# Fitting a minibinder to an Enterobacter POTRA domain-containing protein

The binder covers a surface of helices, an exposed strand and neighbouring loops on a POTRA domain-containing protein from Enterobacter. Hydrophobic side chains form a patch there, bordered by polar and charged groups.

Target sequence: MKSRFKFLPLLLLLSFHAFAEEGINNLIKQQQNADLNTFKEQKVYRQDVYSSTERKVFRLNDLPQEENCFTIRSLVLENDFLQRKTDRAIKKEILGRCVGSIGVVKIAAALQDFYIDAGYITTRITIPTQNISSGTLKLDVSAGKIEKIIVDSNDINPLMLPFAKEDILNIRDIEQGLENLQQEPGVDVKINIEPGTKQGYSTIHINTNREKTGACGRAITTGV

Starting 64-residue minibinder: SLYLKNGKVEGNYIKRNGKTYKILFLQIVPKSPDGKRALLYIEYFDEDGKYISDLYEVEIKEES

In silico complex, binder last:
Amino acid sequence: MKSRFKFLPLLLLLSFHAFAEEGINNLIKQQQNADLNTFKEQKVYRQDVYSSTERKVFRLNDLPQEENCFTIRSLVLENDFLQRKTDRAIKKEILGRCVGSIGVVKIAAALQDFYIDAGYITTRITIPTQNISSGTLKLDVSAGKIEKIIVDSNDINPLMLPFAKEDILNIRDIEQGLENLQQEPGVDVKINIEPGTKQGYSTIHINTNREKTGACGRAITTGV
Amino acid sequence: SLYLKNGKVEGNYIKRNGKTYKILFLQIVPKSPDGKRALLYIEYFDEDGKYISDLYEVEIKEES
């Protein structure tokens, strides 16, 4: 084993702890970038796909007992736009708990589920750089927004859609838009949600297929 | 690269049991003081299009 520095061991230990905390925060930033990129190849969203989604449910009352934990006296959820539901869950299930690394991740995931269940499928709860030894846990709502809407047909007026640039993306608005567009006979409409160029942003692609013959192109009908 | 017991994470993909999945969201929190082990929260679609979220313990290896 080779010799270490001749510096004080205590200072080296403090440096190691700071390094580890900084490294994890860098990894968290890399996660956000990777998440944005993975939307690039998502298939056309449909209501039946999302209704069949299985999620591991992180229950707030199932937080594990951790050896390295801090009692949480306050939880700050920055940029929270579902405050009533999140405030109730925080007060009932989180405050007063001794929370470590596992608990922080589970709390973030559980609060994120409120957003996804409300249709905000590209909104995420992120864990900023912090020291929770003070008893305050800070989490951030990273709202998933619409960067732009790309339409492949001149017949579609983007102003008639129930969603627009800079809106927080809600899948129910996308479903409403798809439903409105599908009312035209002979038109097959697909909507894809792709990563935008800015972090936390998505681009909505609307693609239409029309029957070229001009006949009643109702090739896709349910129950007819 | 992040190493699982039966796979790893590279870029935007998780590889497990001979299959590769695209990652929708990835969050990493330290588990050991040396920063070499962490908890990994992953969201992805499986091969059937099902939305999967789960928690994994990973080993972090730095390649530089």
């Amino acid at each position: 084993m080779k010799s270490r520095f001749k510096f004080l061991p205590l200072l080296l230990l403090l440096s190691f702890h700071a390094f580890a905390e900084e490294g994890i925060n860098n990894l968290i930033k890399q996660q956000q970038n990777a998440d944005l990129n993975t939307f690039k190849e998502q298939k056309v969203y449909r209501q039946d796909v999302y209704s069949s989604t299985e999620r591991k449910v992180f229950r707030l009352n199932d937080l594990p007992q951790e050896e390295n934990c801090f009692t949480i006296r306050s939880l700050v959820l920055e940029n929270d736009f579902l405050q009533r539901k999140t405030d109730r869950a925080i007060k009932k299930e989180i405050l007063g708990r001794c929370v470590g690394s596992i608990g922080v991740v589970k709390i973030a995931a559980a609060l994120q589920d409120f957003y996804i269940d409300a249709g905000y499928i590209t909104t995420r709860i992120t864990i900023p750089t912090q020291n929770i030894s003070s008893g305050t846990l800070k989490l951030d709502v990273s709202a998933g927004k619409i960067e732009k809407i790309i339409v492949d047909s001149n017949d579609i007026n983007p102003l008639m859609l129930p969603f627009a640039k800079e809106d927080i993306l809600n899948i129910r608005d996308i479903e409403q838009g798809l439903e409105n567009l599908q009312q035209e006979p002979g038109v097959d409409v697909k909507i894809n949600i792709e990563p935008g160029t800015k972090q936390g942003y998505s681009t909505i692609h609307i693609n239409t297929n029309r029957e070229k013959t001009g006949a009643c192109g109702r090739a896709i009908t349910t129950g007819v | 690269s992040l190493y699982l017991k039966n796979g790893k994470v590279e870029g935007n993909y998780i590889k497990r049991n001979g299959k590769t999945y695209k990652i929708l969201f990835l969050q990493i929190v330290p588990k050991s003081p040396d920063g070499k082990r962490a908890l990994l929260y992953i969201e992805y679609f499986d091969e059937d299009g099902k939305y999967i979220s789960d928690l994994y313990e990973v080993e972090i290896k730095e390649e530089s």

The starting binder engages through strands 5 to 7. Its V29, L39, Y41 and L55 cover the patch around target F58, I102, V105 and A109, while its E43 and D54 pair with target R124 and K56, respectively. All structures here come from models, and every effect on binding is computed from them rather than measured. Each mutant alters the current lead, the best binder up to that point.

## 1. Q27N

Binder Q27, on strand 5, rests against target I127. With asparagine there, the modelled interface improves, and this mutant becomes the current lead. The binder shifts, and N27 keeps the old contact while hydrogen-bonding to target Q31 and the I125 backbone. The shorter side chain probably places its amide better for these partners.

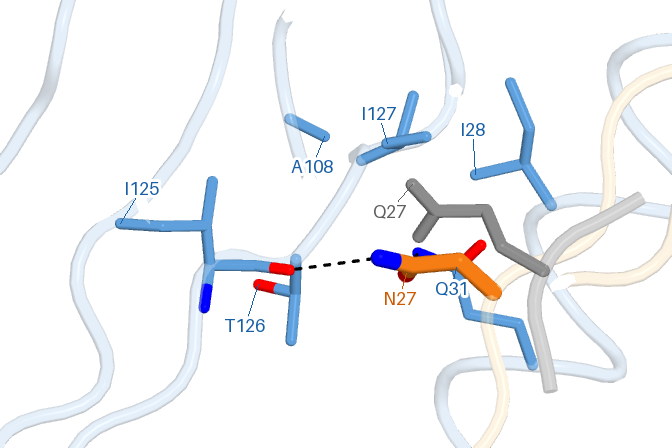
Q27N near target Q31, I125 and I127, with the old side chain gray, the new one orange and target residues blue. Each close-up shows one of several predicted models, with close polar atoms joined by dashes; the description keeps to bonds found in a majority of the models.

## 2. I23M+K31R

Both changes fall in binder loops, where I23 grazes target D35 and T38, and K31 grazes target S101. Predicted affinity falls sharply. The binder has no reliable placement, which such faint original contacts do not explain.

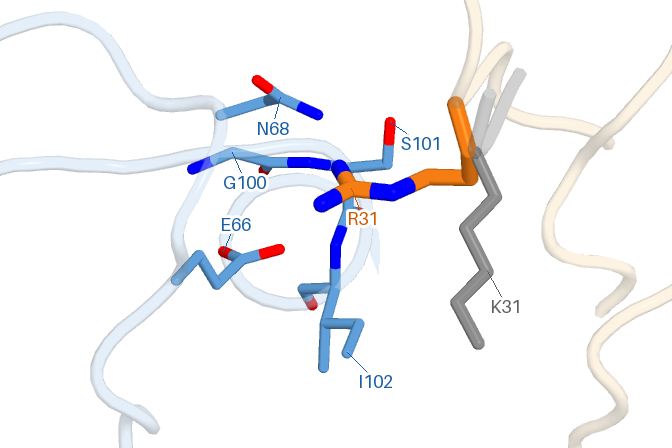
K31R, overlaid on the lead's pose, near target E66, S101 and I102.

## 3. F45Y+L55I

On strand 6, binder F45 lies against target F39 and Q42; on strand 7, L55 meets target F58 and V105. The modelled interface improves greatly, and both changes are kept. Y45 now contacts target R46, while I55 retains its partners and adds target K106. A hydroxyl may suit the polar rim and a β-branched side chain may fit the patch better, but neither change is tested alone.

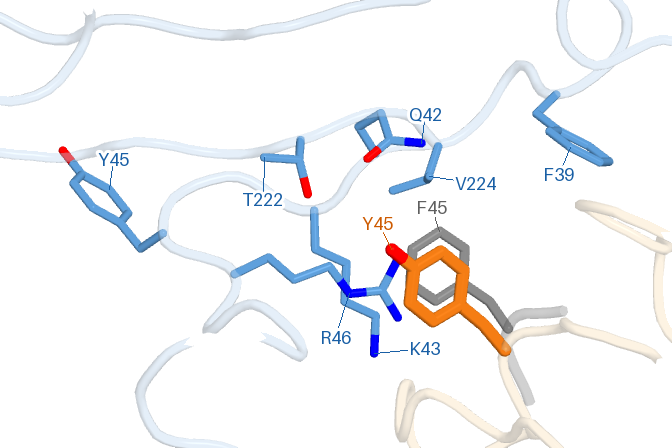
F45Y among target F39, Q42 and R46.

## 4. L26Y+L39F+Y51F

Binder L26 touches target Q31, L39 sits on target S101, I102 and V105, and Y51 meets target V49. A large fall in predicted affinity follows, leaving the pose uncertain. Phenylalanine at 39 may crowd the target helix, though either accompanying change could contribute.

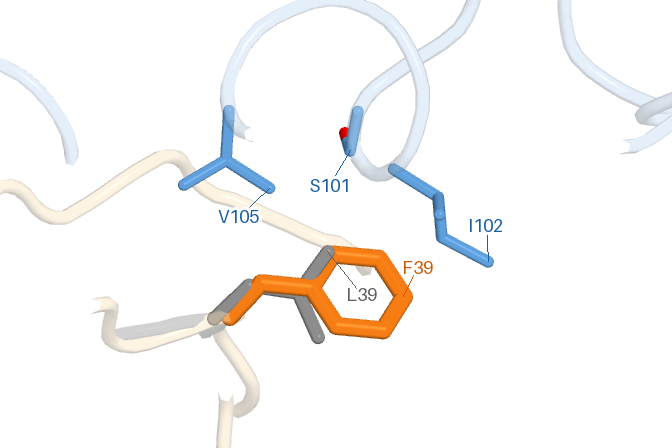
L39F, overlaid on the lead's pose, beside target S101, I102 and V105.

## 5. I28M+Y45H

Binder I28 contacts target L27 and Q30, and Y45 leans on target R46. Here the modelled interface deteriorates badly. M28 reaches target I24 and L27, but H45 finds no lasting partner. As the binder shifts, L39 loses target V105 and Y41 loses target F58 and Q112, suggesting that the pair unsettles the central packing.

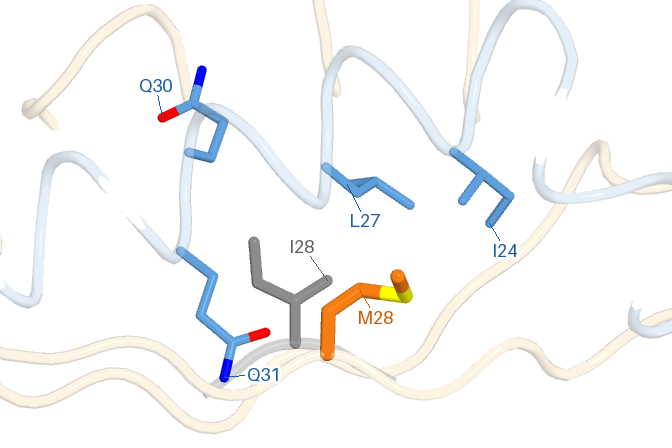
I28M with target I24, L27, Q30 and Q31.

## 6. L24A+N27M

On strand 5, binder L24 has no regular partner, whereas N27 hydrogen-bonds to target Q31 and the I125 backbone. Predicted affinity falls steeply, and no dependable pose emerges. Methionine cannot reproduce the amide's hydrogen bonds, a plausible cause, although L24A may also matter.

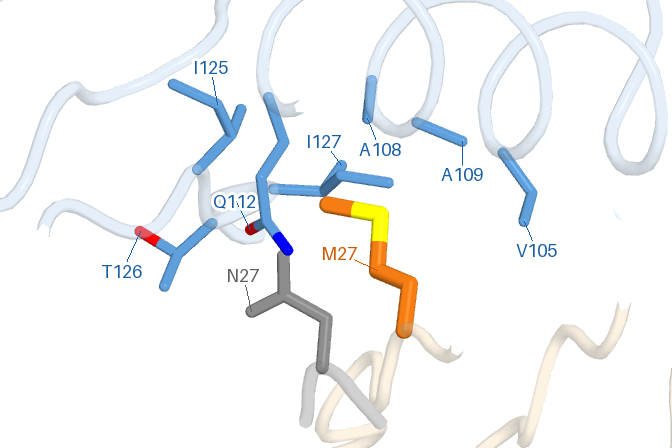
N27M near target Q112, I125 and I127.

## 7. L24A+E43D

Binder L24 again lacks a steady contact, while E43 on strand 6 hydrogen-bonds to target Q112 and forms a salt bridge with target R124. The modelled interface deteriorates severely, with no clear docking position. Aspartate may be too short to reach those partners, but L24A, shared with mutant 6, could underlie both results.

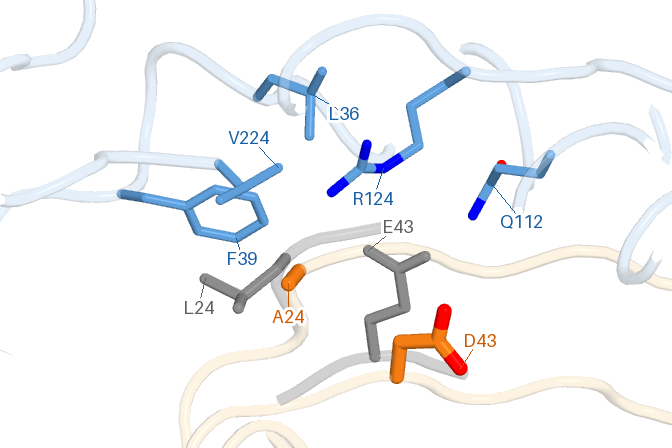
L24A+E43D, overlaid on the lead's pose, with target F39, Q112 and R124.

## 8. N12L+D34A

In the binder's loops, N12 brushes target N33 and A34, and D34 brushes target F19. The pair brings a steep fall in predicted affinity and an unresolved pose. The contacts offer little explanation; asparagine and aspartate often support turns, so loop shape may suffer.

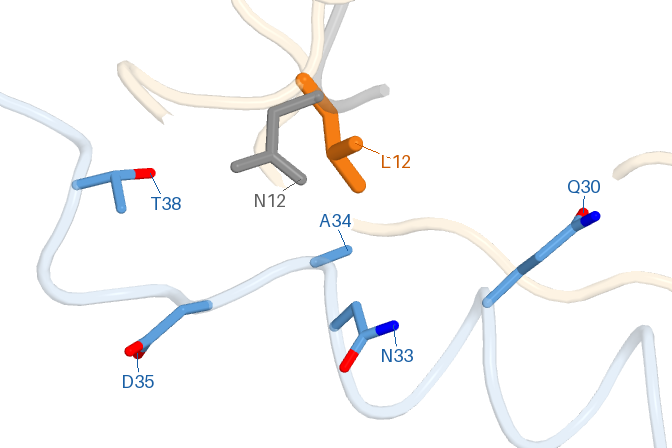
N12L, overlaid on the lead's pose, near target N33 and A34.

## 9. F25D+N27F

Binder F25 lies over target R124 and T126, close to where N27 bonds with target Q31 and I125. Predicted affinity falls far below the current lead's. No trustworthy pose remains, perhaps because aspartate removes a broad packing surface while phenylalanine puts bulk where an amide fits.

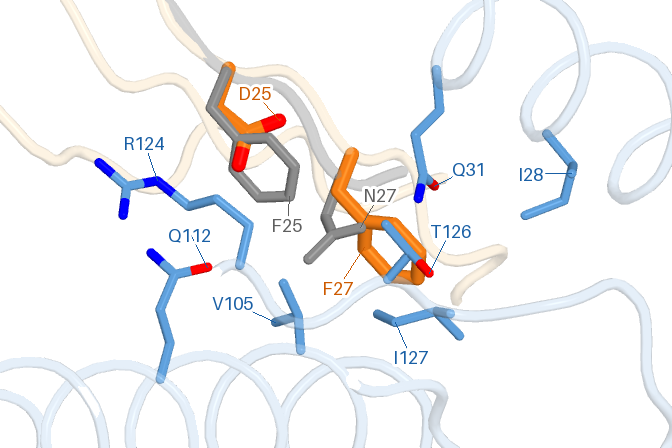
F25D+N27F, overlaid on the lead's pose, with target Q31, R124, T126 and I127.

## 10. D54E

Binder D54, on strand 7, forms a salt bridge with target K56. Lengthening it by a methylene makes the modelled interface deteriorate sharply. E54 holds no stable contact, and the shifted binder loses packing against target L27, R46 and V49. Since the charge is unchanged, side-chain geometry is the likely cause.

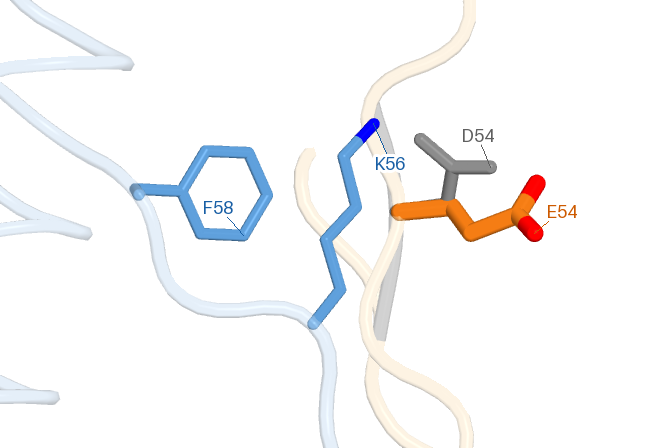
D54E beside target K56 and F58.

## 11. L39I+S53R

Binder L39 covers target S101, I102 and V105, while S53 on strand 7 only skims target K56 and F58. Predicted affinity rises, making this mutant the current lead. I39 keeps the same partners. R53 forms a salt bridge with target D113, lies against target F58 and hydrogen-bonds to the backbones of target K56 and A109. These gains plausibly outweigh repulsion from nearby target R55, though the arginine's contribution is not isolated.

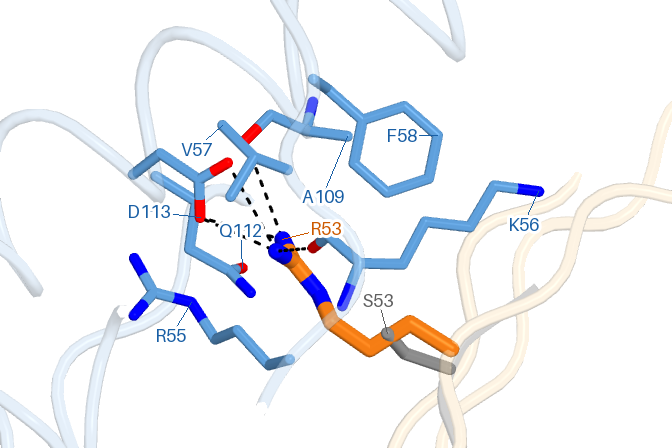
S53R among target R55, K56, F58, A109 and D113.

## 12. K22V+I23V

Binder K22, on strand 4, pairs with target E41 and touches target Q42; the adjacent loop residue I23 grazes target T38 and F39. The modelled interface deteriorates greatly, and the binder cannot be placed with confidence. Losing the salt bridge may be responsible, although position 23 also changes in mutant 2.

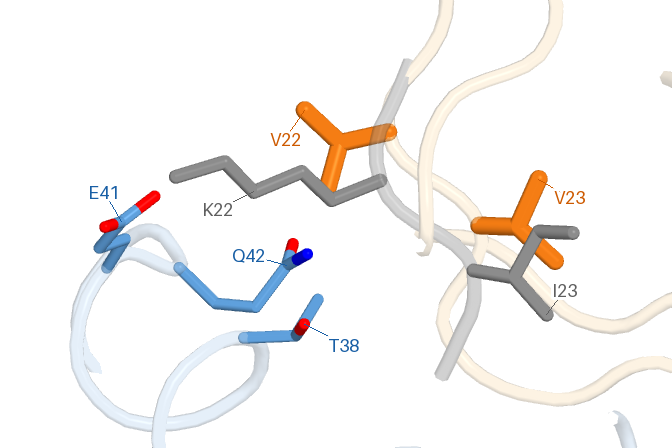
K22V+I23V, overlaid on the lead's pose, near target T38, E41 and Q42.

## 13. L26K+R37K+G49S

Binder L26 rests on target Q31, while R37 and G49 have no consistent partners. Predicted affinity is essentially unchanged, so the current lead stays. In a shifted pose, K26 meets target F19, and K37 and S49 remain unengaged. The new packing may simply offset the old.

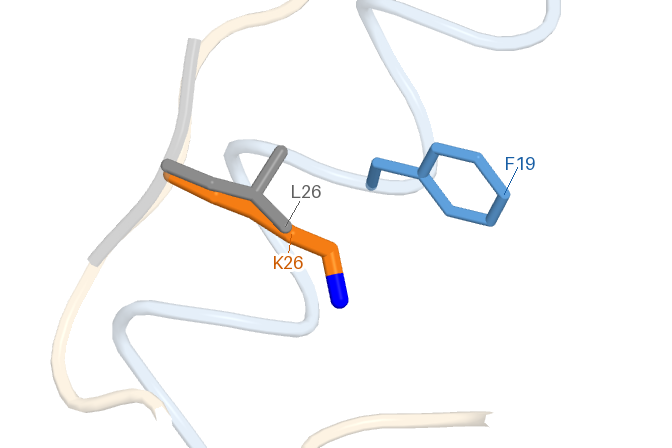
L26K near target F19, with the earlier binder overlaid on the new pose.

## 14. I28V+K31S+I60V

Binder I28 now only brushes the target's own I28, while K31 contacts target S101 and I60 contacts target I24. With these smaller side chains the modelled interface improves, and all are carried forward. V28 restores packing on target L27, lost in mutant 11. S31 scarcely reaches target S101, and V60 has no persistent contact. Trimming may let the binder settle better, but the credit cannot be divided.

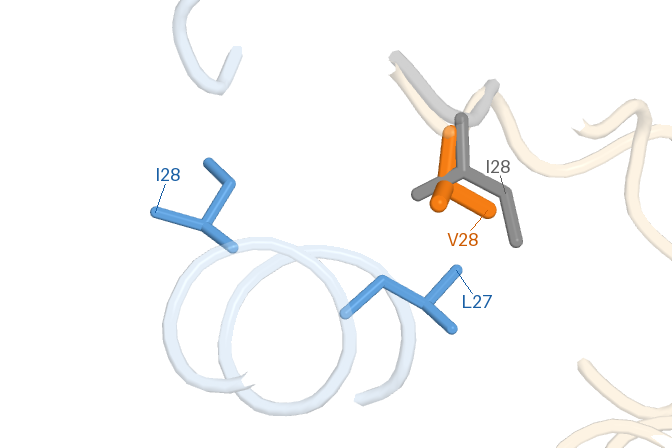
Binder I28V beside target L27 and I28.

## 15. L26K+R37K+D54E

Binder L26 touches target Q31, R37 has no regular partner, and D54 now just grazes target K56. Predicted affinity falls. The binder adopts a different pose, in which none of the new residues holds a steady contact. Mutants 10 and 13 point to D54E as the likeliest cause.

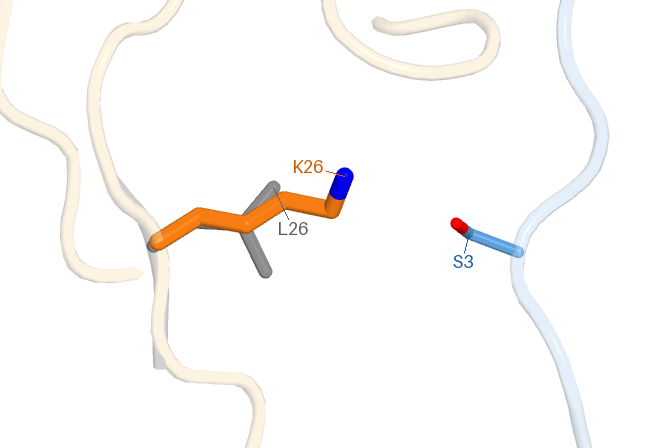
L26K near target S3, with the earlier binder overlaid on the new pose.

## 16. F25K+N27F

Binder F25 lies against target D35, R124 and T126, and N27 hydrogen-bonds to target Q31 and the backbones of target I125 and I127. The modelled interface deteriorates drastically, leaving no credible pose. Either charge at 25 fares poorly alongside N27F, consistent with a need for the amide at 27, the ring at 25, or both.

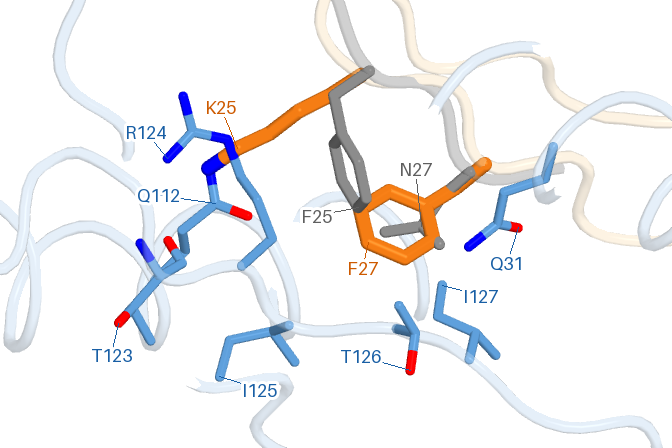
F25K+N27F, overlaid on the lead's pose, with target Q31, R124, I125 and I127.

## 17. I42V

Binder I42, on strand 6, makes no sustained contact with the target. Predicted affinity holds about level, and the change is not kept. V42 is equally unengaged, which probably explains the tolerance, despite new contacts elsewhere with target G23 and R124.

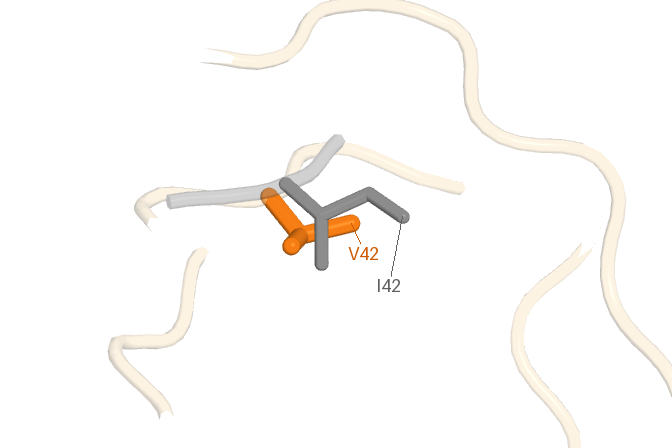
I42V, with no target residue near enough to draw.

## The resulting design

Mutant 14 is the best overall, carrying Q27N+I28V+K31S+L39I+F45Y+S53R+L55I+I60V. Its interface is confidently modelled, and its predicted affinity is far above that of the start.

Final sequence: SLYLKNGKVEGNYIKRNGKTYKILFLNVVPSSPDGKRAILYIEYYDEDGKYIRDIYEVEVKEES

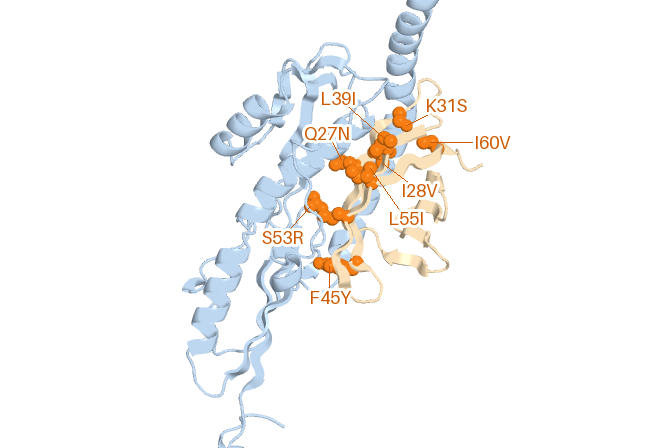
The final complex, with the target pale blue, the binder pale orange and side chains that differ from the start as orange spheres.

## What this target wants from a binder

The predictions favor a hydrophobic centre, with binder V29, I39, Y41 and I55 covering target F58, I102, V105 and A109. Beside it, the clearest preference is for a short amide at binder 27, hydrogen-bonding to target Q31 and the strand backbone.

The best models also place an aromatic ring at binder 25 over target R124 and T126, glutamate at 43 against target Q112 and R124, tyrosine at 45 on the polar rim, arginine at 53 reaching target D113, and valine at 28 on target L27. Support for these comes from combined changes.

The predictions argue against glutamate in place of binder D54, even though it preserves the charge. More tentatively, they disfavor large hydrophobic residues at binder 27, charge at 25, an aromatic at 39, shortening L24 or E43, and removing K22. Lightly engaged loop positions 12, 23 and 34 also call for care, since sparse contacts do not guarantee that a change is tolerated.